The target was the UPF0122 protein KBH84_02965 from Proteocatella, or possibly one domain of it, with the sequence: MEIDKFVHLNKLFILYKNLLTEKQSTILEYYFGEDLSLGEISDEMSVSRQAVFDTIKRCEGILFDYESKLGLFRKETEENQKLEKIMSILDEISKDYNLKDDRIDVIRDICKELSE

The starting binder was a nanobody of 123 residues: QVQLQESGGGLVQAGGSLRVSCAASGRTSSILVTAWFRQAPGKEREFLAAMSRRGRTYYGDSVRGRFTISRDYAKNSVDLQLDGLRPEDTAVYYCAAMDVAALDRDPSYYAYWGQGTQVTVSS

Here is the predicted structure of the unmutated complex.
């Protein structure tokens, strides 16, 4: 299923927020975190509703552009898929051979740490 | 990339009810707010109701309590239930969508528009 644009952009925002201006980041924190209307964000930031809308649209373009050039979300997704496959194979091996080895738990912990 | 299609309009007697539905096709993952507007001949487009993808609703003042916006998950549509219809509710009803998750009554923020469905209320 295709991820919706809001969720996708929120993930990009988390990855790239330190590359945005403070004003842009603050508007997007309200936008992604608070489910506020344009009017509510406008009041919080003391700017017009049009300025809020324009900032959100600009930031969407910036975030997609960063991702097109840097690919951090794509790389994270690919890495997490590989980590899940590793953990799945570990589970299969443990079950197939009835293994009770603390080193398997250490490997799982490392995989979980890498996927955070 | 997004196409919106309204349905459910028609002729109804005063006091009656109708349900209009908005179906979306194309890149629907970019639709974050869906709204209903209407336009009578010679008048400006009037905001009726909006719904965010997460279910937050916002209503226009003139239709509060008579019209209800809802999502039909089975049809994957955003519907507007029109109750207590009056002759002055006669208009073309338009579905619109925004790719920013911020409820607003101003039509200029809405990037996608349907072709409209006629609702006619006889006296």
């Amino acid at each position: 299923m295709e991820i919706d644009k809001f969720v996708h952009l929120n993930k990009l925002f988390i990855l790239y927020k330190n590359l945005l201006t403070e004003k842009q980041s603050t508007i997007l924190e309200y936008y992604f975190g608070e489910d506020l209307s344009l009017g509510e964000i406008s009041d919080e930031m003391s700017v017009s509703r049009q300025a809020v809308f324009d900032t959100i649209k600009r930031c969407e373009g910036i975030l997609f552009d960063y991702e097109s050039k840097l690919g951090l979300f794509r790389k994270e997704t690919e890495e997490n898929q590989k980590l899940e496959k590793i953990m799945s194979i570990l589970d299969e091996i443990s079950k197939d051979y009835n293994l009770k080895d603390d080193r398997i738990d250490v490997i799982r912990d490392i995989c979980k740490e890498l996927s955070e | 990339q997004v196409q919106l299609q309204e349905s459910g309009g028609g002729l109804v007697q005063a006091g009656g009810s109708l349900r209009v539905s908005c179906a979306a096709s194309g890149r629907t993952s970019s639709i974050l707010v869906t709204a209903w507007f209407r336009q009578a001949p010679g008048k400006e487009r009037e905001f009726l109701a909006a719904m965010s993808r997460r279910g937050r609703t916002y209503y226009g003042d003139s239709v509060r309590g008579r019209f209800t916006i809802s999502r039909d998950y089975a049809k994957n549509s955003v519907d507007l239930q029109l109750d207590g219809l009056r002759p002055e509710d006669t208009a073309v009803y338009y579905c619109a969508a925004m790719d920013v998750a911020a409820l607003d009554r101003d039509p200029s923020y809405y990037a996608y528009w349907g072709q409209g469905t006629q609702v006619t209320v006889s006296s």

The site was mostly helical. It offered a nonpolar surface formed by Phe6, Tyr31, Leu38, Phe53 and Ile56, along with acidic groups at Asp4, Asp35 and Glu40 and basic ones at Lys5, Arg49 and Lys57. The nanobody met it with all three binding loops: CDR1 lay by the target's N-terminal residues, CDR2 faced the acidic groups, and CDR3 covered much of the nonpolar surface. Numbering runs sequentially along each chain and follows no antibody scheme.

Nothing described here was measured; structures and effects on binding alike were computed. Each design was made from, and compared with, the best one so far, called the reference, which at first was the starting nanobody.

The first design, Ser30Asp/Met98Asn, was predicted to diminish binding. In the reference, Ser30 of CDR1 only grazed the target's Lys5, and Met98 of CDR3 had no lasting partner. The variant could not be placed reliably on the target, and such sparse original contacts did not explain the loss.

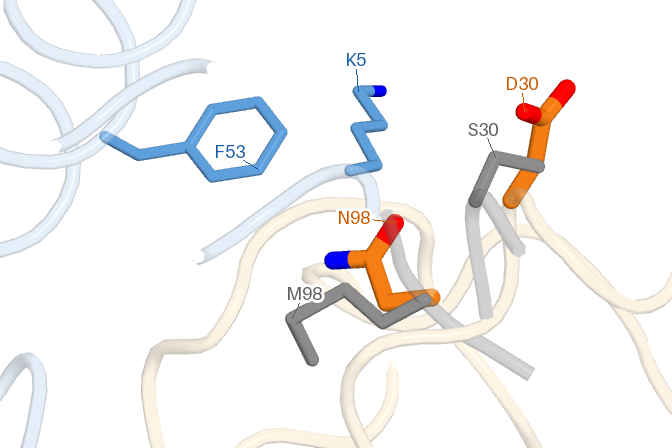
Ser30Asp/Met98Asn near target Lys5 and Phe53, with old side chains in gray, new ones in orange and target residues in blue. These views use one predicted model apiece and draw its polar contacts as dashes; the text follows the consensus of the predictions, so the two can differ.

Met98Phe/Ala102Val was expected to be a weaker binder. The methyl group of Ala102 had rested against the target's Leu38. Both substitutions added bulk to CDR3 and may have crowded the loop, although the model gave no dependable arrangement in which to check this.

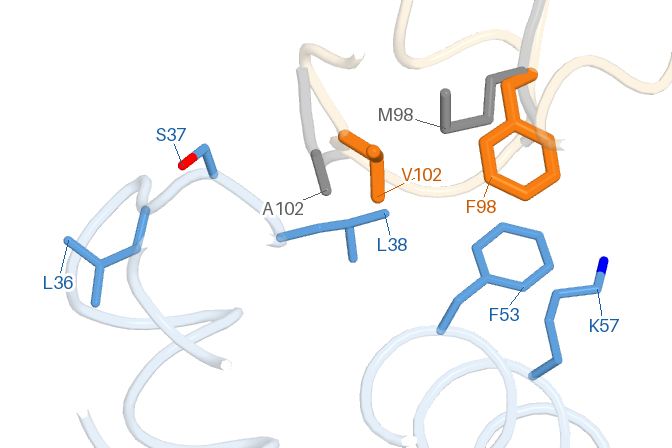
Met98Phe/Ala102Val laid onto the reference pose, beside target Leu38, Phe53 and Lys57.

With Ala101Ile/Leu103Ser, predicted binding fell. Ala101 had sat against target Phe6 and Tyr31, its backbone hydrogen-bonded to the tyrosine, while Leu103 merely brushed target Ser37 and Leu38. The new complex was uncertain, but a branched isoleucine was plausibly too large for a place so close to two aromatic rings.

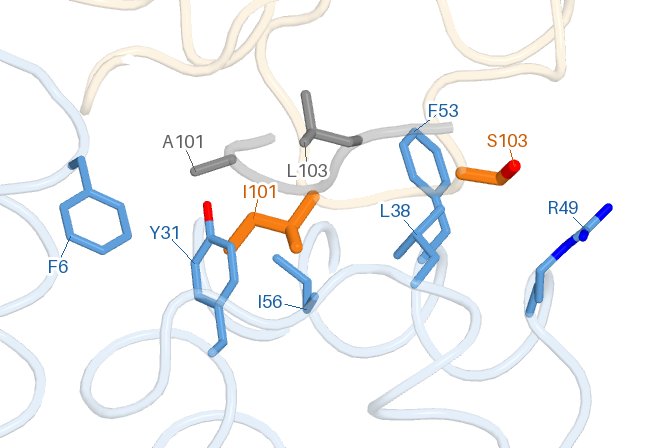
Ala101Ile/Leu103Ser overlaid on the reference pose, with target Phe6, Tyr31 and Leu38.

In CDR2, Arg54Leu/Arg56Thr was predicted to weaken binding. Arg54 had made only glancing contact with target Phe6, but Arg56 had formed a salt bridge with target Glu40 and a hydrogen bond to the backbone of Asp35. No trustworthy pose emerged. Removing two positive charges opposite an acidic patch was a likely cost.

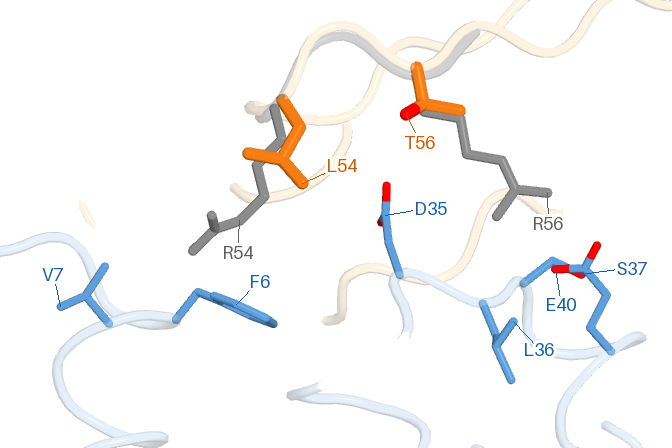
Arg54Leu/Arg56Thr superimposed on the reference pose, near target Phe6, Asp35 and Glu40.

A weaker binder was also expected from Ala101Pro/Ala102Phe. The two alanines had fitted against the target's Phe6, Tyr31 and Leu38. Proline restricts the backbone and phenylalanine needs far more room, so either could have disturbed that fit; the variant's own contacts remained unresolved.

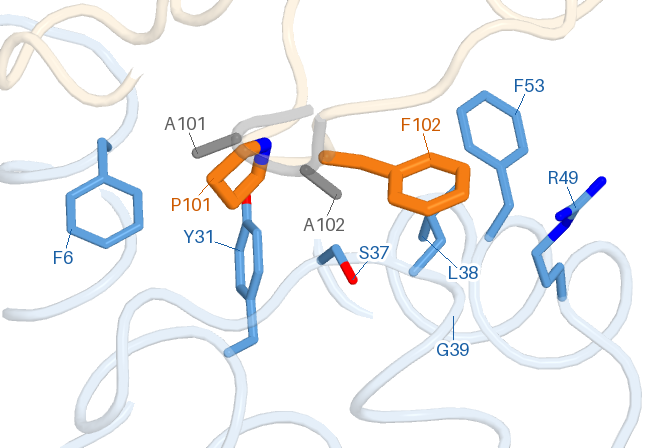
Ala101Pro/Ala102Phe laid onto the reference pose, among target Phe6, Tyr31, Leu38 and Phe53.

Arg53Lys/Ala102Asn diminished binding in the prediction. The binder's Arg53 had lain against target Asp4 and formed a salt bridge with it. Lysine kept the charge but lacked the broad guanidinium group, while asparagine put a polar amide where alanine had met target Leu38. With no reliable structure, neither explanation could be preferred.

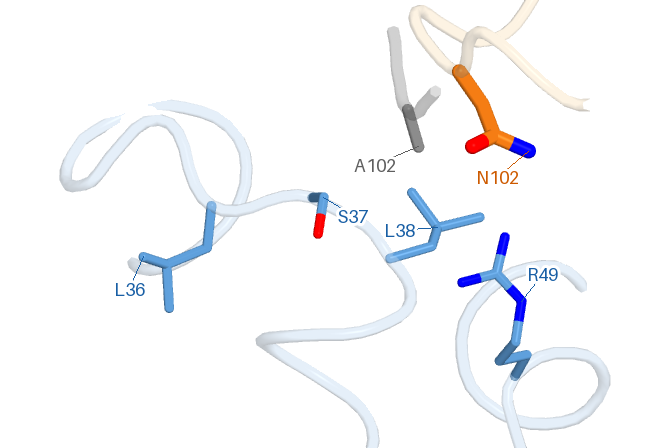
Ala102Asn with target Leu36, Ser37, Leu38 and Arg49.

The design Arg56Asn/Ala101Val was expected to bind more weakly, and its placement was doubtful. A short, neutral asparagine could not reproduce the salt bridge from Arg56 to target Glu40. Valine, like the isoleucine and proline before it, enlarged position 101 and may have pressed too hard on target Phe6 and Tyr31.

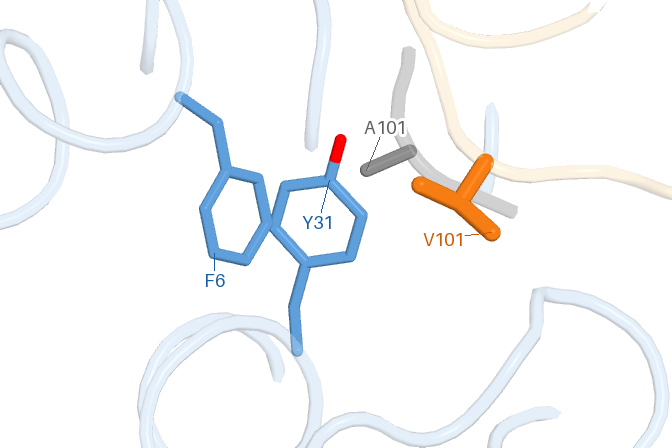
Ala101Val beside target Phe6 and Tyr31.

Asp99Glu/Val100Asn was predicted to diminish binding. Val100 had nestled among the target's Tyr31, Phe53, Ile56 and Lys57, and Asp99 had paired with its Lys5 and Lys57. The variant found no convincing pose. Glutamate preserved the charge, so a polar amide in the valine's largely hydrophobic niche was the more obvious suspect, though it was not tested alone.

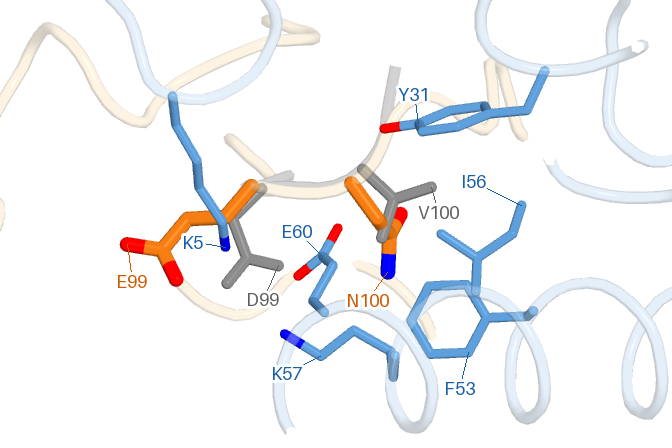
Asp99Glu/Val100Asn overlaid on the reference pose, with target Lys5, Tyr31, Phe53, Ile56 and Lys57.

For Asp99Lys/Asp104Phe, the expectation was again a weaker binder. The substitutions removed two carboxylates that had formed salt bridges, Asp99 with the two target lysines and Asp104 with target Arg49. A lysine facing other lysines would probably add repulsion, although the new geometry could not be established.

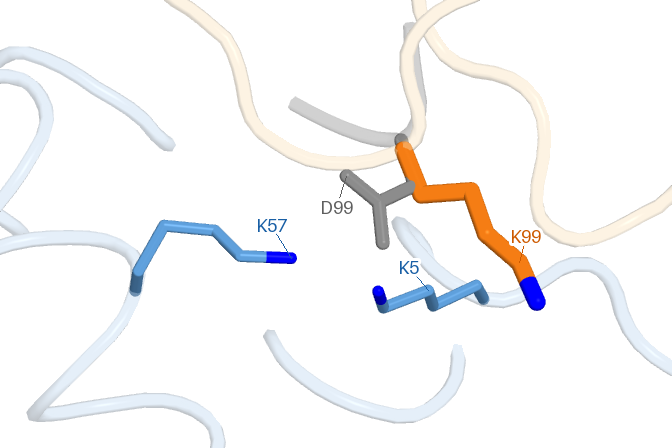
Asp99Lys superimposed on the reference pose, next to target Lys5 and Lys57.

Asp99Ser/Tyr109Phe was predicted to boost binding greatly, and it became the reference. Ser99 gave up the salt bridges but kept the backbone hydrogen bond to target Lys5, hydrogen-bonded to Lys57, and no longer set a negative charge near target Glu60. Phe109 lost the tyrosine's hydrogen bond to the backbone of target Gln50, yet still lay against Leu38, Gln50 and Phe53 and now reached Arg49.

Elsewhere, the binder's Ser52 gained a hydrogen bond to target Asp35, Ala102 met target Tyr31, and Arg53 shifted its packing from target Asp4 to Phe6. A ring without its hydroxyl may have settled better on this largely nonpolar patch, but the shares of the two substitutions could not be separated.

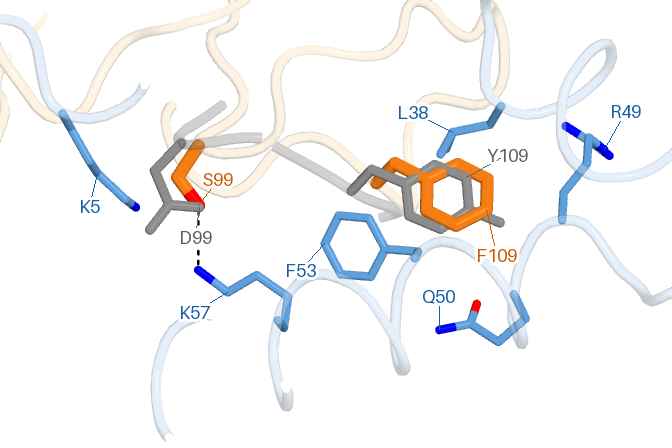
Asp99Ser/Tyr109Phe with target Lys5, Leu38, Arg49, Gln50, Phe53 and Lys57.

Ser99Asp/Ala101Gly was expected to be a stronger binder, and both substitutions were carried forward alongside Phe109. The restored aspartate formed a salt bridge with target Lys57. Gly101 surrendered the methyl contacts with target Phe6 and Tyr31 but retained the backbone hydrogen bond to Tyr31. Since every design with a larger residue there had fared worse, close backbone approach or flexibility seemed to matter more than side-chain packing. The result also showed that serine at 99 was not needed for a predicted advantage over the start.

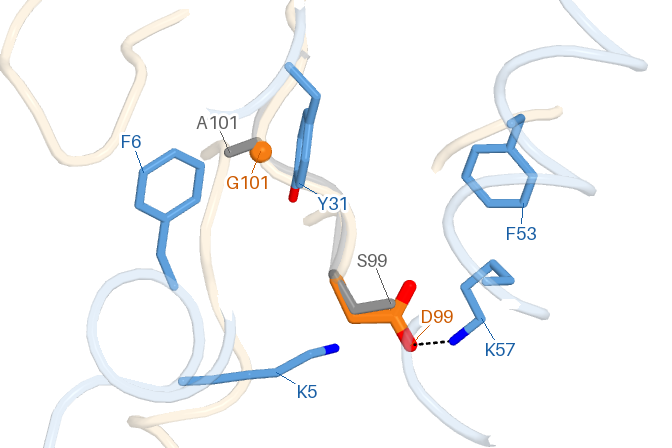
Ser99Asp/Ala101Gly near target Lys5, Phe6, Tyr31 and Lys57.

In CDR1, Ser29Arg/Leu32Ile was predicted to diminish binding. Ser29 had only skimmed the target's N-terminal residues, whereas arginine engaged target Glu2 and made a main-chain hydrogen bond with Lys5. However, Leu32 had rested on target Lys5 and Phe6, and isoleucine touched Tyr31 instead. In CDR3, Met98 lost its contact with target Phe53, Val100 its contact with Tyr31, and Asp99 its salt bridge to Lys57. Gains at the edge were apparently outweighed by disruption at the centre.

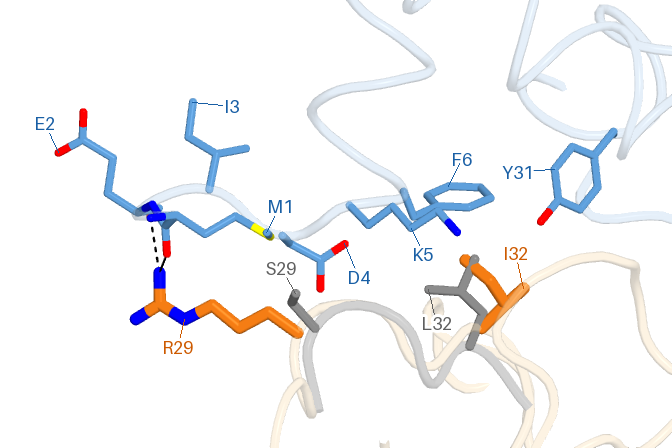
Ser29Arg/Leu32Ile with target Glu2, Lys5, Phe6 and Tyr31.

The pair Ser29Trp/Ser52Asn was predicted to boost binding and became the new reference. Where serine had offered little surface, tryptophan spread across the target's Asp4, Lys5, His8 and Phe64, hydrogen-bonded to the backbone of Ile3, and paired its main chain with that of Lys5. Asn52 hydrogen-bonded to target Asp35, which Ser52 had scarcely reached in the preceding reference.

The binder's Leu32 and Arg54 also gained contacts with target Asp4 and Phe6, respectively, while Leu103 lost one with Ser37. The indole, a broad ring with a hydrogen-bond donor, seemed well suited to this mixed surface, although Asn52 may have shared in the gain.

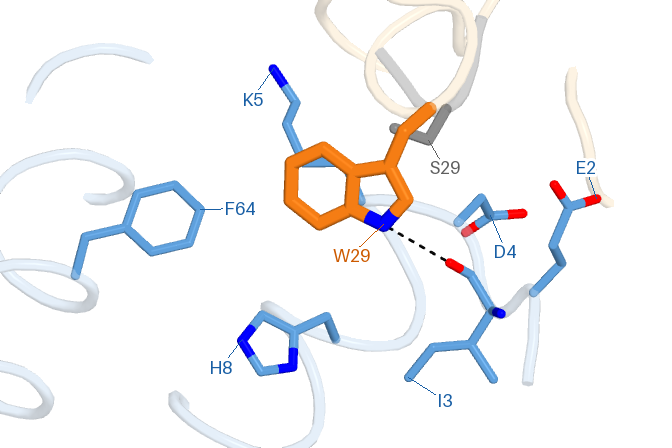
Ser29Trp among target Ile3, Asp4, Lys5, His8 and Phe64.

Asn52Arg/Asp106Lys gave what was expected to be a weaker binder. Arg52 formed a salt bridge with target Asp35 and touched Phe6, but the neighbouring Arg54 left target Phe32 and Asp35 to pair with Asp4. In CDR3, Asp106 had formed a salt bridge with target Arg49, which lysine hardly contacted. The new ion pairs apparently did not compensate for the charge reversal and the rearranged CDR2.

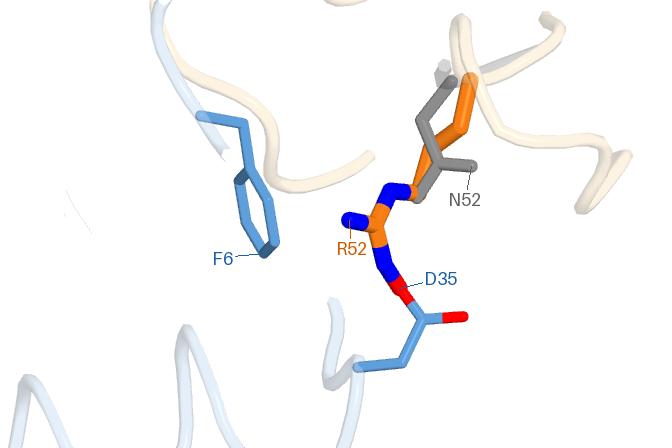
Asn52Arg beside target Phe6 and Asp35.

Leu103Pro/Asp104Asn was predicted to diminish binding sharply. In the reference, Leu103 shared a main-chain hydrogen bond with target Leu38, and Asp104 lay against Leu38 and Arg49, forming a salt bridge with the latter. Proline has no amide hydrogen and constrains the loop, and asparagine has no charge. Two adjacent anchors may thus have failed together, though the variant could not be positioned with confidence.

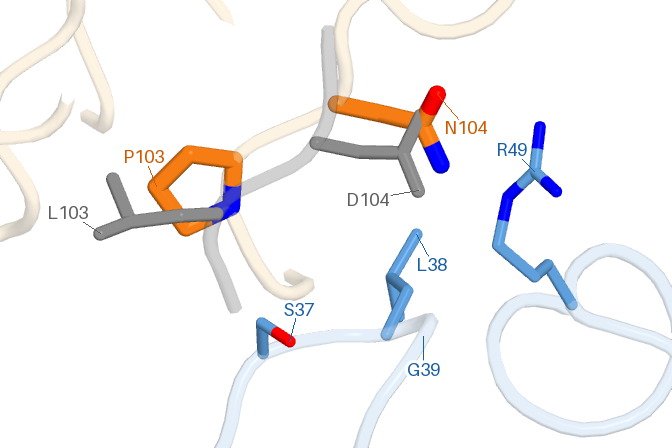
Leu103Pro/Asp104Asn laid onto the reference pose, with target Ser37, Leu38, Gly39 and Arg49.

Trp29Phe/Arg56Tyr was expected to be a much weaker binder. Phe29 touched target Glu2 and Lys5 but lacked the tryptophan's hydrogen bonds and its reach to His8 and Phe64. Tyr56 only grazed target Asp35, without the arginine's hydrogen bond there or its salt bridge to Glu40. The binder's Arg54 gained a salt bridge with Asp35 but let go of target Phe6 and Phe32. An aromatic ring alone seemed to replace neither set of interactions.

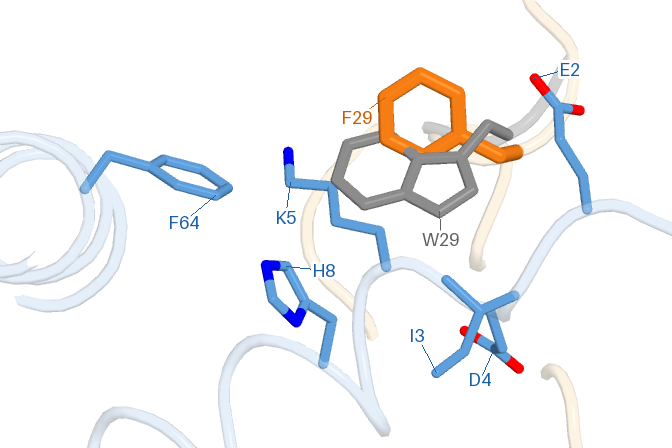
Trp29Phe near target Glu2, Lys5, His8 and Phe64.

Predicted binding also declined with Trp29Ala/Asp99Gln. Alanine kept only a faint contact with target Lys5. Glutamine exchanged the salt bridge to target Lys57 for a hydrogen bond and lost the backbone bond to Lys5, while the binder's Leu32 and Arg53 ceased to pack against target Asp4. The loss was consistent with a looser hold on the target's N-terminal segment.

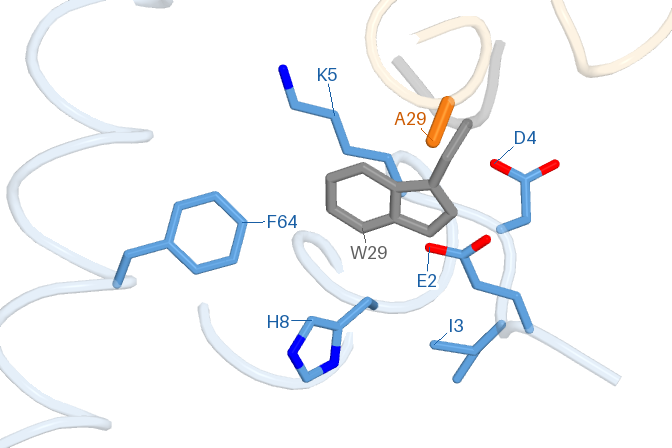
Trp29Ala with target Asp4, Lys5, His8 and Phe64.

Arg54Glu/Asp104Asn was predicted to diminish binding greatly. Arg54 had lain on target Phe6 and Asp35 and hydrogen-bonded to the backbone of Phe32; glutamate made only marginal contact with the like-charged Asp35. Asn104 stayed on target Leu38 but lost Arg49. New contacts from the binder's Arg53 to target Phe6 and from Leu103 to Ser37 did not make up the difference, which suggested that charge complementarity mattered at one or both positions.

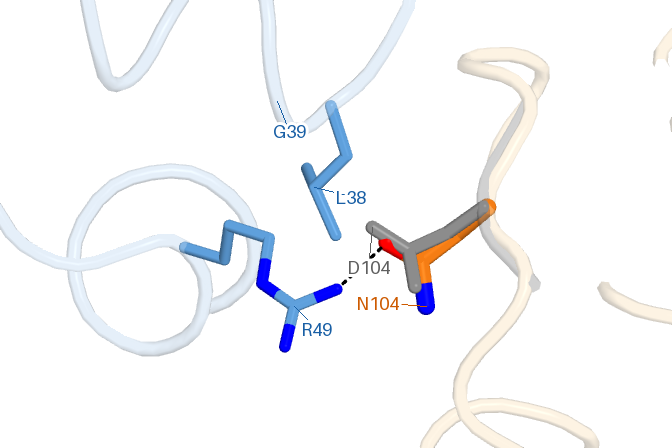
Asp104Asn beside target Leu38, Gly39 and Arg49.

The best design overall was therefore Ser29Trp/Ser52Asn/Ala101Gly/Tyr109Phe relative to the start. Its interface was modelled with confidence, and it was expected to be a far stronger binder than the starting nanobody.

Its sequence was: QVQLQESGGGLVQAGGSLRVSCAASGRTWSILVTAWFRQAPGKEREFLAAMNRRGRTYYGDSVRGRFTISRDYAKNSVDLQLDGLRPEDTAVYYCAAMDVGALDRDPSFYAYWGQGTQVTVSS

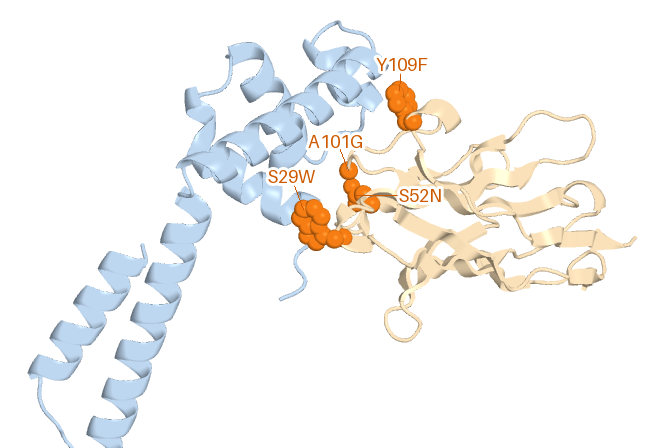
The whole final complex, with the target in pale blue, the binder in pale orange and the side chains that differ from the start as orange spheres.

Taken together, the predictions favored a close-fitting nonpolar centre flanked by matched charges, although the paired substitutions left each residue's share an inference. In CDR3, this meant valine at 100 among target Tyr31, Phe53 and Ile56, glycine at 101 and alanine at 102 close to Tyr31, and phenylalanine at 109 against Leu38 and Phe53. Position 103 called for a backbone free to bond with target Leu38. Aspartates at 104 and 106 suited target Arg49, while either aspartate or serine at 99 could serve Lys5 and Lys57.

In CDR1, the predictions favored tryptophan at 29 and leucine at 32 along the target's N-terminal segment. In CDR2, they favored a neutral hydrogen-bonding residue at 52 and arginines at 53, 54 and 56, opposite target Asp4, Asp35 and Glu40. They argued against added bulk at 101 or 102, a polar residue at 100, proline at 101 or 103, a smaller replacement for Trp29, and removal or reversal of the charges that faced the target's acidic groups and Arg49.